A methionine sits between an arginine and a lysine on a helix of YoeB, an mRNA interferase from the Parcubacteria group. That helix and the nearby loops and strand are the target here for a 125-residue nanobody. All structures and binding effects below come from computation, with nothing measured.

Target sequence, possibly a single domain: MRIFFTSRFERSFKGLVSQLQQLARMKIDLFRESPFHPTLHTHKLSNSELWAFSVDNKNRVIFRFQKDGEALLINIGDHSIYRKIA

Starting nanobody: EVQLVESGGGLVQPGGSLRLSCAASGVTSSDNIMGWFRQAPGKGREFVATHDTTSDGGRTNYADSVKGRFTISRDNAGNSVYLQMNSLRAEDTAVYYCLFVGSSRSLSGRGSSYWGQGTQVTVSS

Co-folded model of the target and the binder:
Amino acid sequence: MRIFFTSRFERSFKGLVSQLQQLARMKIDLFRESPFHPTLHTHKLSNSELWAFSVDNKNRVIFRFQKDGEALLINIGDHSIYRKIA
Amino acid sequence: EVQLVESGGGLVQPGGSLRLSCAASGVTSSDNIMGWFRQAPGKGREFVATHDTTSDGGRTNYADSVKGRFTISRDNAGNSVYLQMNSLRAEDTAVYYCLFVGSSRSLSGRGSSYWGQGTQVTVSS
Repeated sequence: MRIFFTSRFERSFKGLVSQLQQLARMKIDLFRESPFHPTLHTHKLSNSELWAFSVDNKNRVIFRFQKDGEALLINIGDHSIYRKIA
Repeated sequence: EVQLVESGGGLVQPGGSLRLSCAASGVTSSDNIMGWFRQAPGKGREFVATHDTTSDGGRTNYADSVKGRFTISRDNAGNSVYLQMNSLRAEDTAVYYCLFVGSSRSLSGRGSSYWGQGTQVTVSS
């Protein structure tokens, strides 16, 4: 699956500590191959067309599916990023 | 570069067992995800089982369709993964692919995911 990143995602990603950046890259690579893998806990956000998957217990990626099975990754961070999309 | 060598596929009767093996070479990090996916004729590729050694997990995960029947494990070195498949059913017939997901240095750089060539598992009387 092709994955694209917004400028917001890239800025938020750069702000993560190095260990979390590495884990996020691995989870994004797993998402490319298996977007609904159980460890990702991929789910649709109830009030929008946006989706989320987990990087770890605290950190999530917010994304949307695009046409043709592509995905746009919009933001990454702790649970506070849910407020930023509302 | 990671290379994957798969083995253990074959023809087996319903209720039988098979053990798949996947050996990874060229691994440079102990933090990785290895596992098995399968593809039946005319179907998309389906997650089966993974073994995750990252700080998030050290965990095994299974598709609901195989829980209780399949067991994923790793050797002590962590570079080989095994899938013990018990109580095999006709619907388990597929090409089984080993997946390796390792560390990547960039979001858009060369991918860190690798697939094996696949091994056929056929469950038929």

Numbering runs sequentially along each chain, without an antibody scheme. Mutations are always in the nanobody, and each variant is compared with its parent, the best design so far.

## Tyrosine at 33

Q: What does I33Y do in CDR1?

A: It is predicted to diminish binding sharply. Ile33 rests against the target's Leu30, whereas the tyrosine variant has no reliable placement on the target. The ring may be too bulky for this spot.

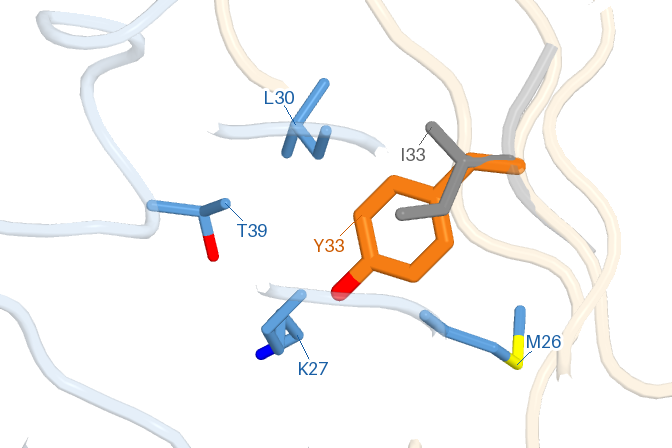
I33Y overlaid on the parent's pose near Met26, Lys27, Leu30 and Thr39, with the old side chain gray, the new one orange and target residues blue. The close-ups each come from a single predicted structure, whose polar contacts are dashed; only those that persist from model to model count as bonds in the text.

## Alanine and proline in CDR3

Q: How does S106A/G109P fare?

A: The pair is predicted to boost binding greatly, and becomes the parent. Position 106 only grazes the target's Arg25, before and after. Gly109 has no lasting contact, but Pro109 and its neighbor Arg110 gain backbone hydrogen bonds to the target's Arg32. The target's Asp29 switches its hydrogen bond from Ser112 to Ser104. Proline may stiffen the loop in a useful shape, though neither mutation is tested alone.

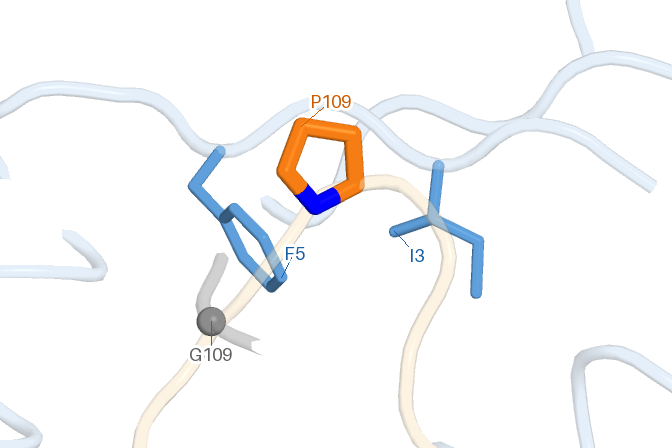
G109P near the target's Ile3 and Phe5, with the old binder overlaid on the new pose.

## Asparagine at 112

Q: What follows from S112N in CDR3?

A: Binding is predicted to diminish. Ser112 lightly brushes the target's Asp29 and Arg32, and Asn112 makes a backbone hydrogen bond to Asp29. However, the nanobody's Ser104 loses its own bond to Asp29 and its packing against Arg25, possibly a poor trade.

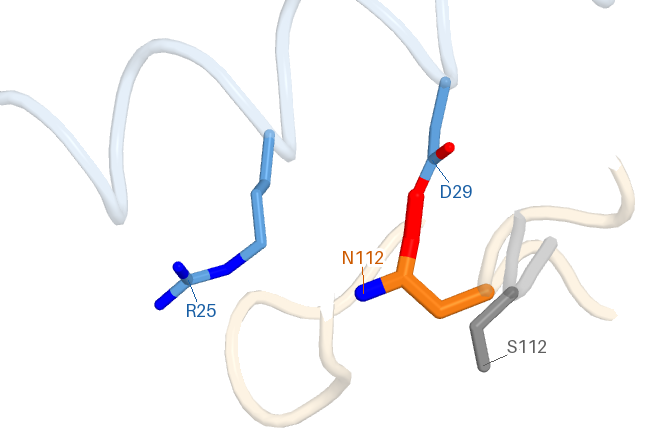
S112N beside the target's Arg25 and Asp29.

## Tyrosine at 102

Q: What happens with G102Y in CDR3?

A: A steep drop in binding is predicted. Gly102 just reaches the target's Met26, while Tyr102 finds no stable partner and the nanobody docks differently. The loop may need glycine's small size or backbone freedom.

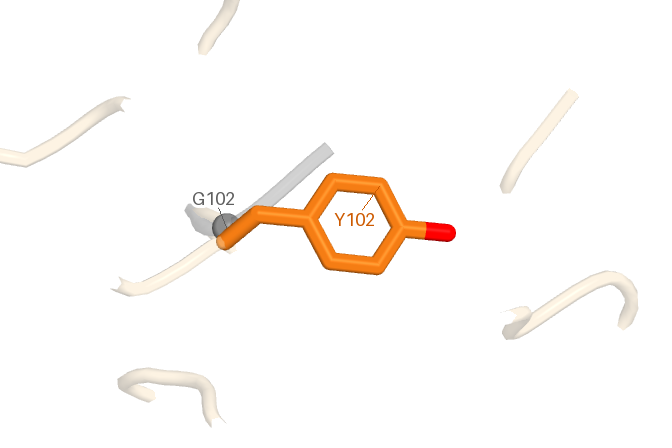
G102Y, with the old binder overlaid on the new pose.

## Leucine at 33

Q: How does I33L, a swap between isomers, compare?

A: It is predicted to diminish binding severely. In this parent Ile33 lies against the target's Met26, and with leucine the complex becomes uncertain. Since both residues are the same size, isoleucine's branching next to the backbone may matter as well as bulk.

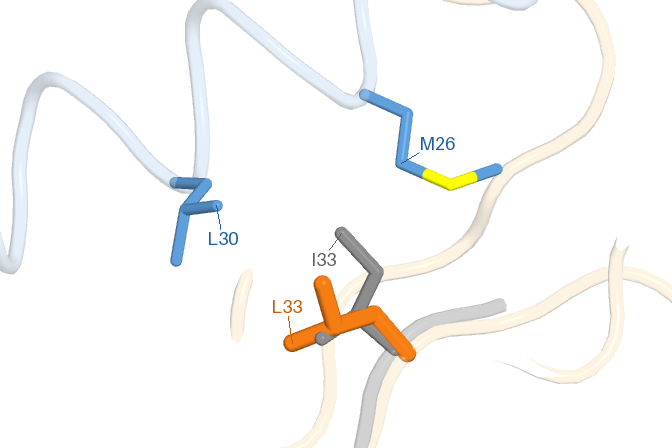
I33L overlaid on the parent's pose near the target's Met26 and Leu30.

## Glutamate at 102

Q: What is the effect of G102E?

A: This mutation is predicted to diminish binding heavily. Glycine's faint contact with the target's Met26 gives way to a complex with no dependable arrangement. As with tyrosine, simply adding a side chain may be the problem.

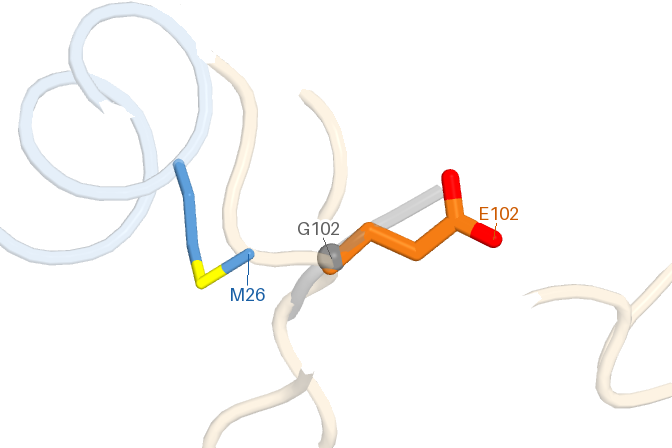
G102E overlaid on the parent's pose near the target's Met26.

## Isoleucine at 101

Q: What does V101I change in CDR3?

A: It is predicted to boost binding, and is carried forward. Val101 leans on the target's Asp29, while Ile101 also reaches Met26 and Leu30. The extra carbon probably fills out a hydrophobic patch on the helix. Elsewhere, the framework's Phe37 gains contact with the target's Glu33.

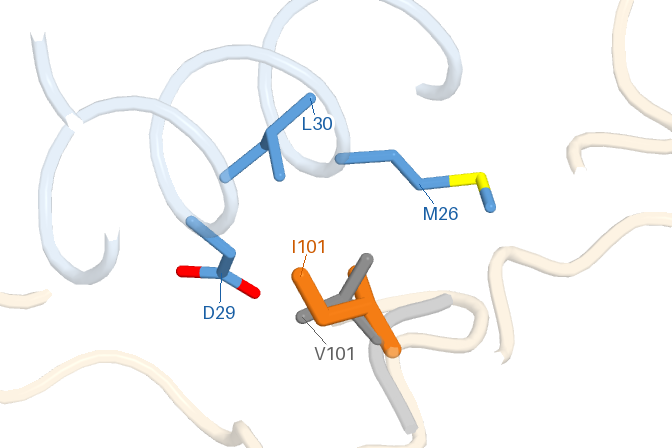
V101I among the target's Met26, Asp29 and Leu30.

## Serine at 50

Q: How does T50S play out in CDR2?

A: Predicted binding diminishes greatly. Thr50 both hydrogen-bonds to the target's His37 and nestles against it, whereas serine keeps only the bond. The nanobody's Phe37 also loses Glu33. Threonine's methyl group appears to be useful here.

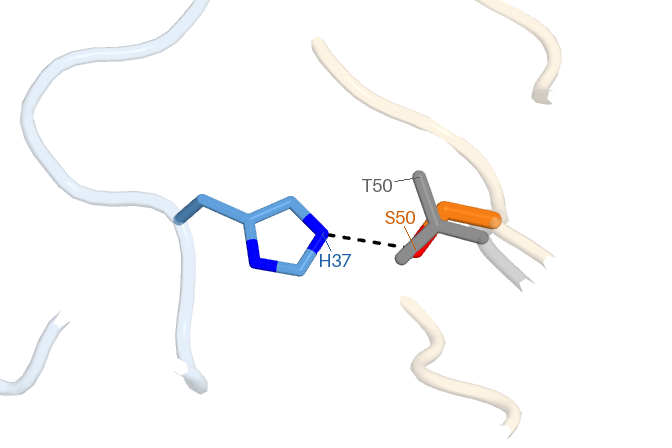
T50S next to the target's His37.

## Arginine at 102

Q: What about G102R?

A: It is predicted to diminish binding by a wide margin. Arg102 merely skims the target's Met26 and Asp29, adding little to glycine's light contact. Aromatic, acidic and basic replacements all fare badly, which points to size or backbone geometry more than charge.

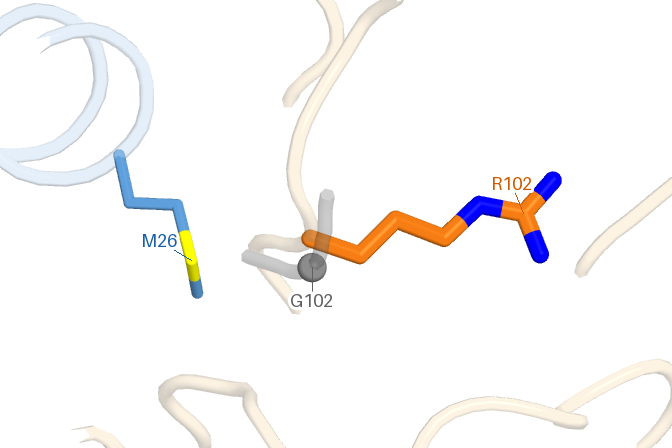
G102R near the target's Met26.

## Asparagine at 103

Q: What does S103N do in CDR3?

A: Predicted binding is essentially unchanged, so the parent stays. Both residues sit against the target's Gln22, and asparagine adds a hydrogen bond to it. Meanwhile, the nanobody's Thr50 loses its packing against His37, which may offset the gain.

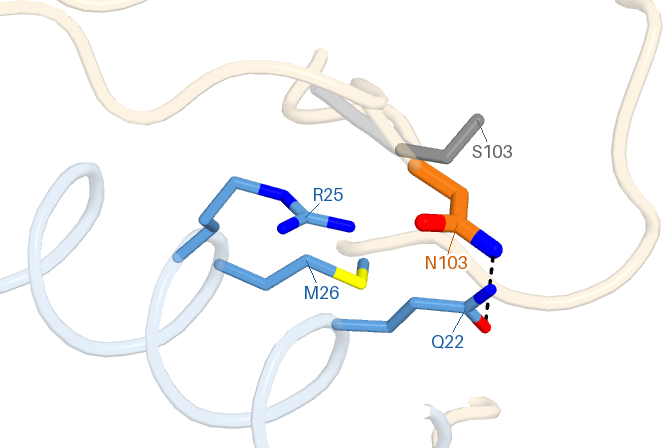
S103N beside the target's Gln22, Arg25 and Met26.

## Changes across CDR1 and CDR3

Q: What comes of D31N/S103G/S104D/S113N?

A: The set is predicted to boost binding, and becomes the parent. Position 31 still only grazes the target's Met26. Gly103 trades serine's contact with Gln22 for a backbone hydrogen bond to Arg25, while Asp104 gives up serine's hold on that arginine. Asn113 keeps a hydrogen bond to Glu33 and adds packing against Asp29.

Nearby, the nanobody's Gly102 gains a backbone hydrogen bond to Gln22, Leu107 reaches Arg25, and Ile33 shifts from Leu30 to Met26. The loop may fit the helix more closely, but no single mutation can be credited.

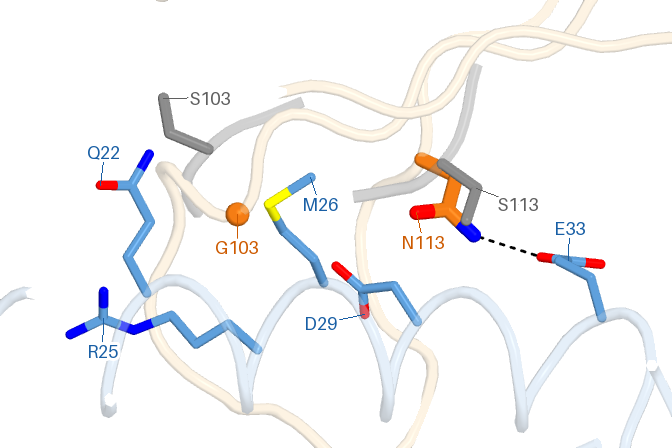
S113N and S103G with the target's Gln22, Arg25, Met26, Asp29 and Glu33.

## Threonine at 103

Q: How does G103T compare?

A: It is predicted to diminish binding. Thr103 touches the target's Met26 in place of glycine's backbone bond to Arg25. Gly102 also loses its bond to Gln22, and Leu107 slips off Arg25 and Ile28. In this parent, a side chain at 103 seems to unsettle the loop.

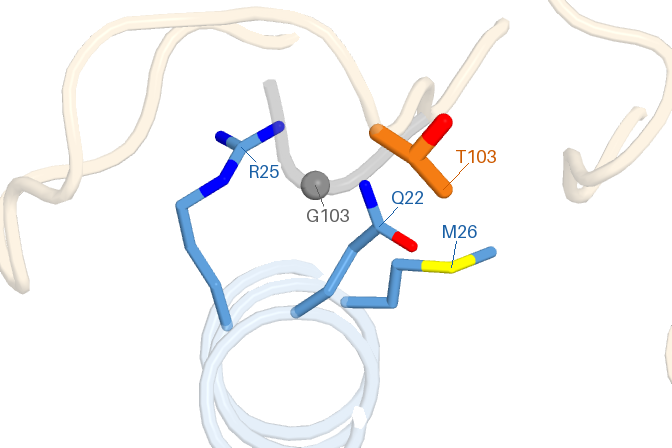
G103T near the target's Gln22, Arg25 and Met26.

## Isoleucine at 107

Q: What happens with L107I in CDR3?

A: Binding is predicted to diminish. Leu107 sits among the target's Phe5, Phe9, Phe13, Arg25 and Ile28, whereas Ile107 only brushes Phe13 and Gln21. Pro109 also loses its backbone bond to Arg32. Leucine branches farther from the backbone, which probably suits this largely aromatic pocket.

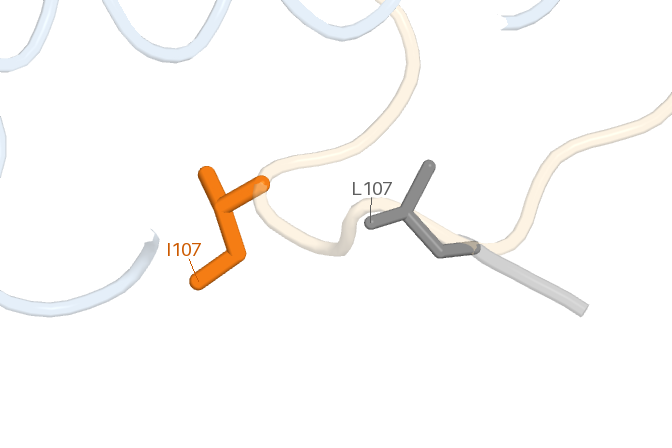
L107I, with the old binder overlaid on the new pose.

## Changes at 32, 101, 103 and 113

Q: How does N32V/I101N/G103Q/N113H fare?

A: It is predicted to diminish binding drastically, and no convincing complex forms. In the parent, Asn32 grazes the target's Met26, Ile101 covers Met26, Asp29 and Leu30, Gly103 bonds to Arg25, and Asn113 bonds to Glu33. Polar asparagine looks ill-suited to the hydrophobic patch at 101, but any of the mutations could contribute.

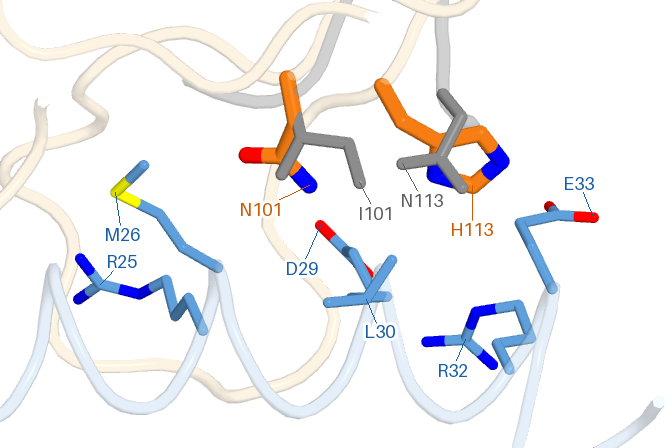
I101N and N113H overlaid on the parent's pose near the target's Arg25, Met26, Asp29, Leu30, Arg32 and Glu33.

## Histidine and tryptophan

Q: What does I33H/R110W do across CDR1 and CDR3?

A: A large loss of binding is predicted, with no trustworthy pose. The pair removes Ile33 from the target's Met26, and Arg110 from beside the target's like-charged Arg2. Any relief of repulsion is evidently not enough. Earlier results at 33 make histidine a suspect, though tryptophan may share the blame.

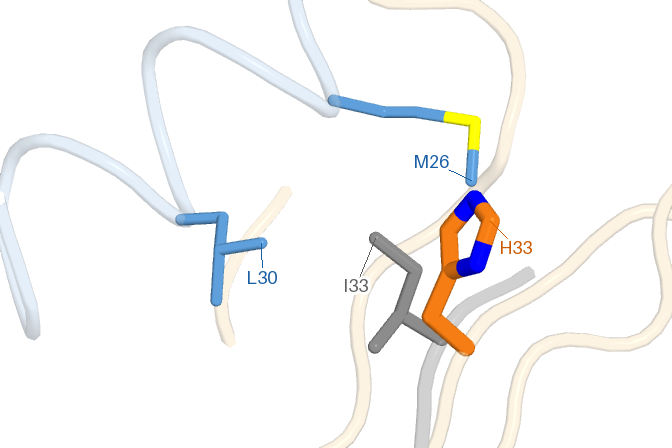
I33H overlaid on the parent's pose near the target's Met26 and Leu30.

## Changes at 56 and 99

Q: What is the effect of D56N/L99F, in CDR2 and CDR3?

A: The pair is predicted to diminish binding strongly. Neither position holds a steady contact before or after, so direct contacts do not explain it. The effect may be indirect: Asn61 loses the target's Pro38, Leu107 loses Phe9, and Pro109 loses its bond to Arg32.

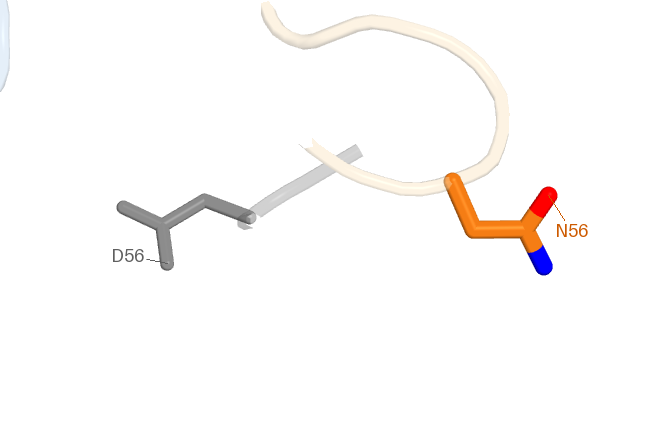
D56N, with the old binder overlaid on the new pose.

## Methionine at 103

Q: How does G103M turn out?

A: Predicted binding diminishes sharply. Met103 lies against the target's Gln22 and Met26, but glycine's backbone bond to Arg25 disappears. So do Gly102's bond to Gln22, Leu107's contact with Ile28 and Thr54's with Leu23. As with threonine, new packing seems to cost the loop its fit.

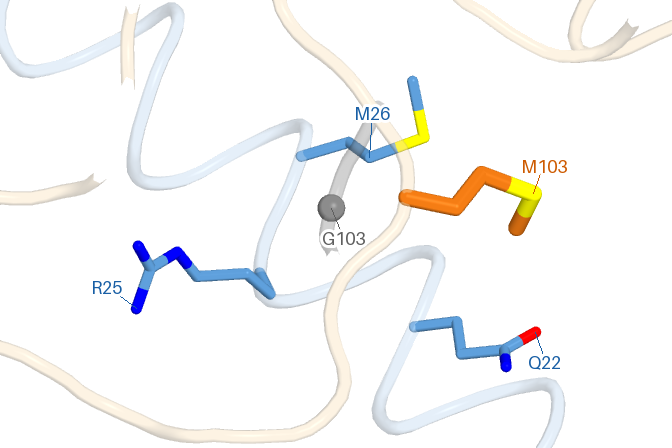
G103M beside the target's Gln22, Arg25 and Met26.

## Valines at 32 and 101

Q: What follows from N32V/I101V?

A: Together they are predicted to diminish binding greatly, leaving the docking unresolved. The pair replaces Asn32, at the edge of the target's Met26, and shortens the side chain covering Met26, Asp29 and Leu30. Earlier parents dock with Val101, which casts suspicion on N32V, although it is never tested alone.

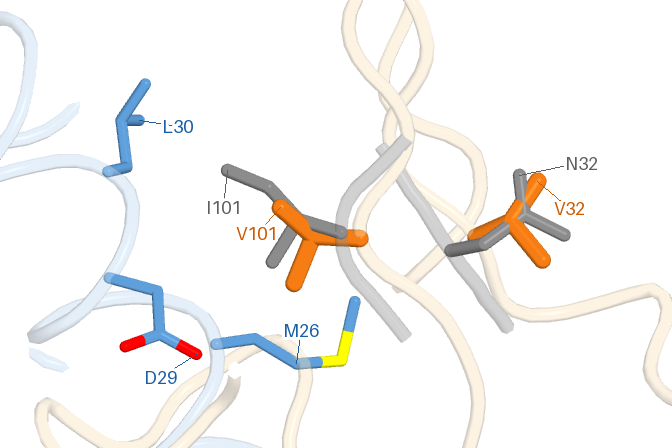
I101V and N32V overlaid on the parent's pose near the target's Met26, Asp29 and Leu30.

## What this target wants

The best design carries D31N/V101I/S103G/S104D/S106A/G109P/S113N. It is predicted to bind far better than the start, with a confidently modelled interface.

Its sequence is: EVQLVESGGGLVQPGGSLRLSCAASGVTSSNNIMGWFRQAPGKGREFVATHDTTSDGGRTNYADSVKGRFTISRDNAGNSVYLQMNSLRAEDTAVYYCLFIGGDRALSPRGSNYWGQGTQVTVSS

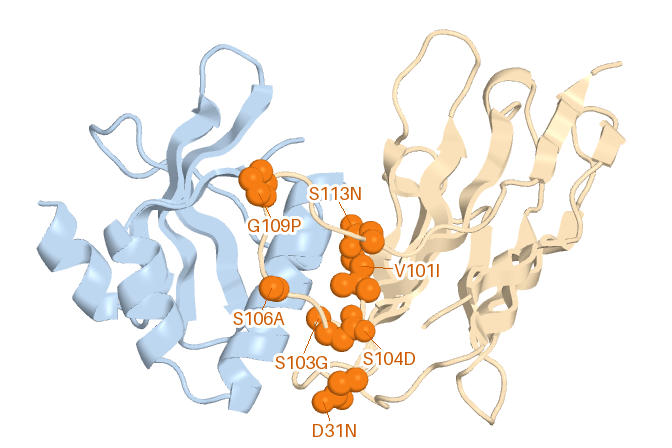
The final complex, with the target pale blue, the nanobody pale orange and side chains that differ from the start as orange spheres.

The predictions favor precisely shaped hydrophobic side chains: Ile33 against the target's Met26, Ile101 across Met26, Asp29 and Leu30, and Leu107 in the pocket lined by Phe5, Phe9 and Phe13. At the target's His37, they favor Thr50, which offers both a hydroxyl and a methyl, with the framework's Phe47 and Asn61 alongside.

In CDR3, they favor glycines at 102 and 103, whose backbones bond to the target's Gln22 and Arg25. Pro109, against the target's Ile3 and Phe4, and Asn113, bonded to Glu33, also belong to the favored design, though each arrives with other mutations.

The predictions argue against bulk at 102 or 103, rings at 33, and asparagine at 112. They also warn against assuming that a small swap is harmless, since I33L, T50S and L107I are all predicted to diminish binding.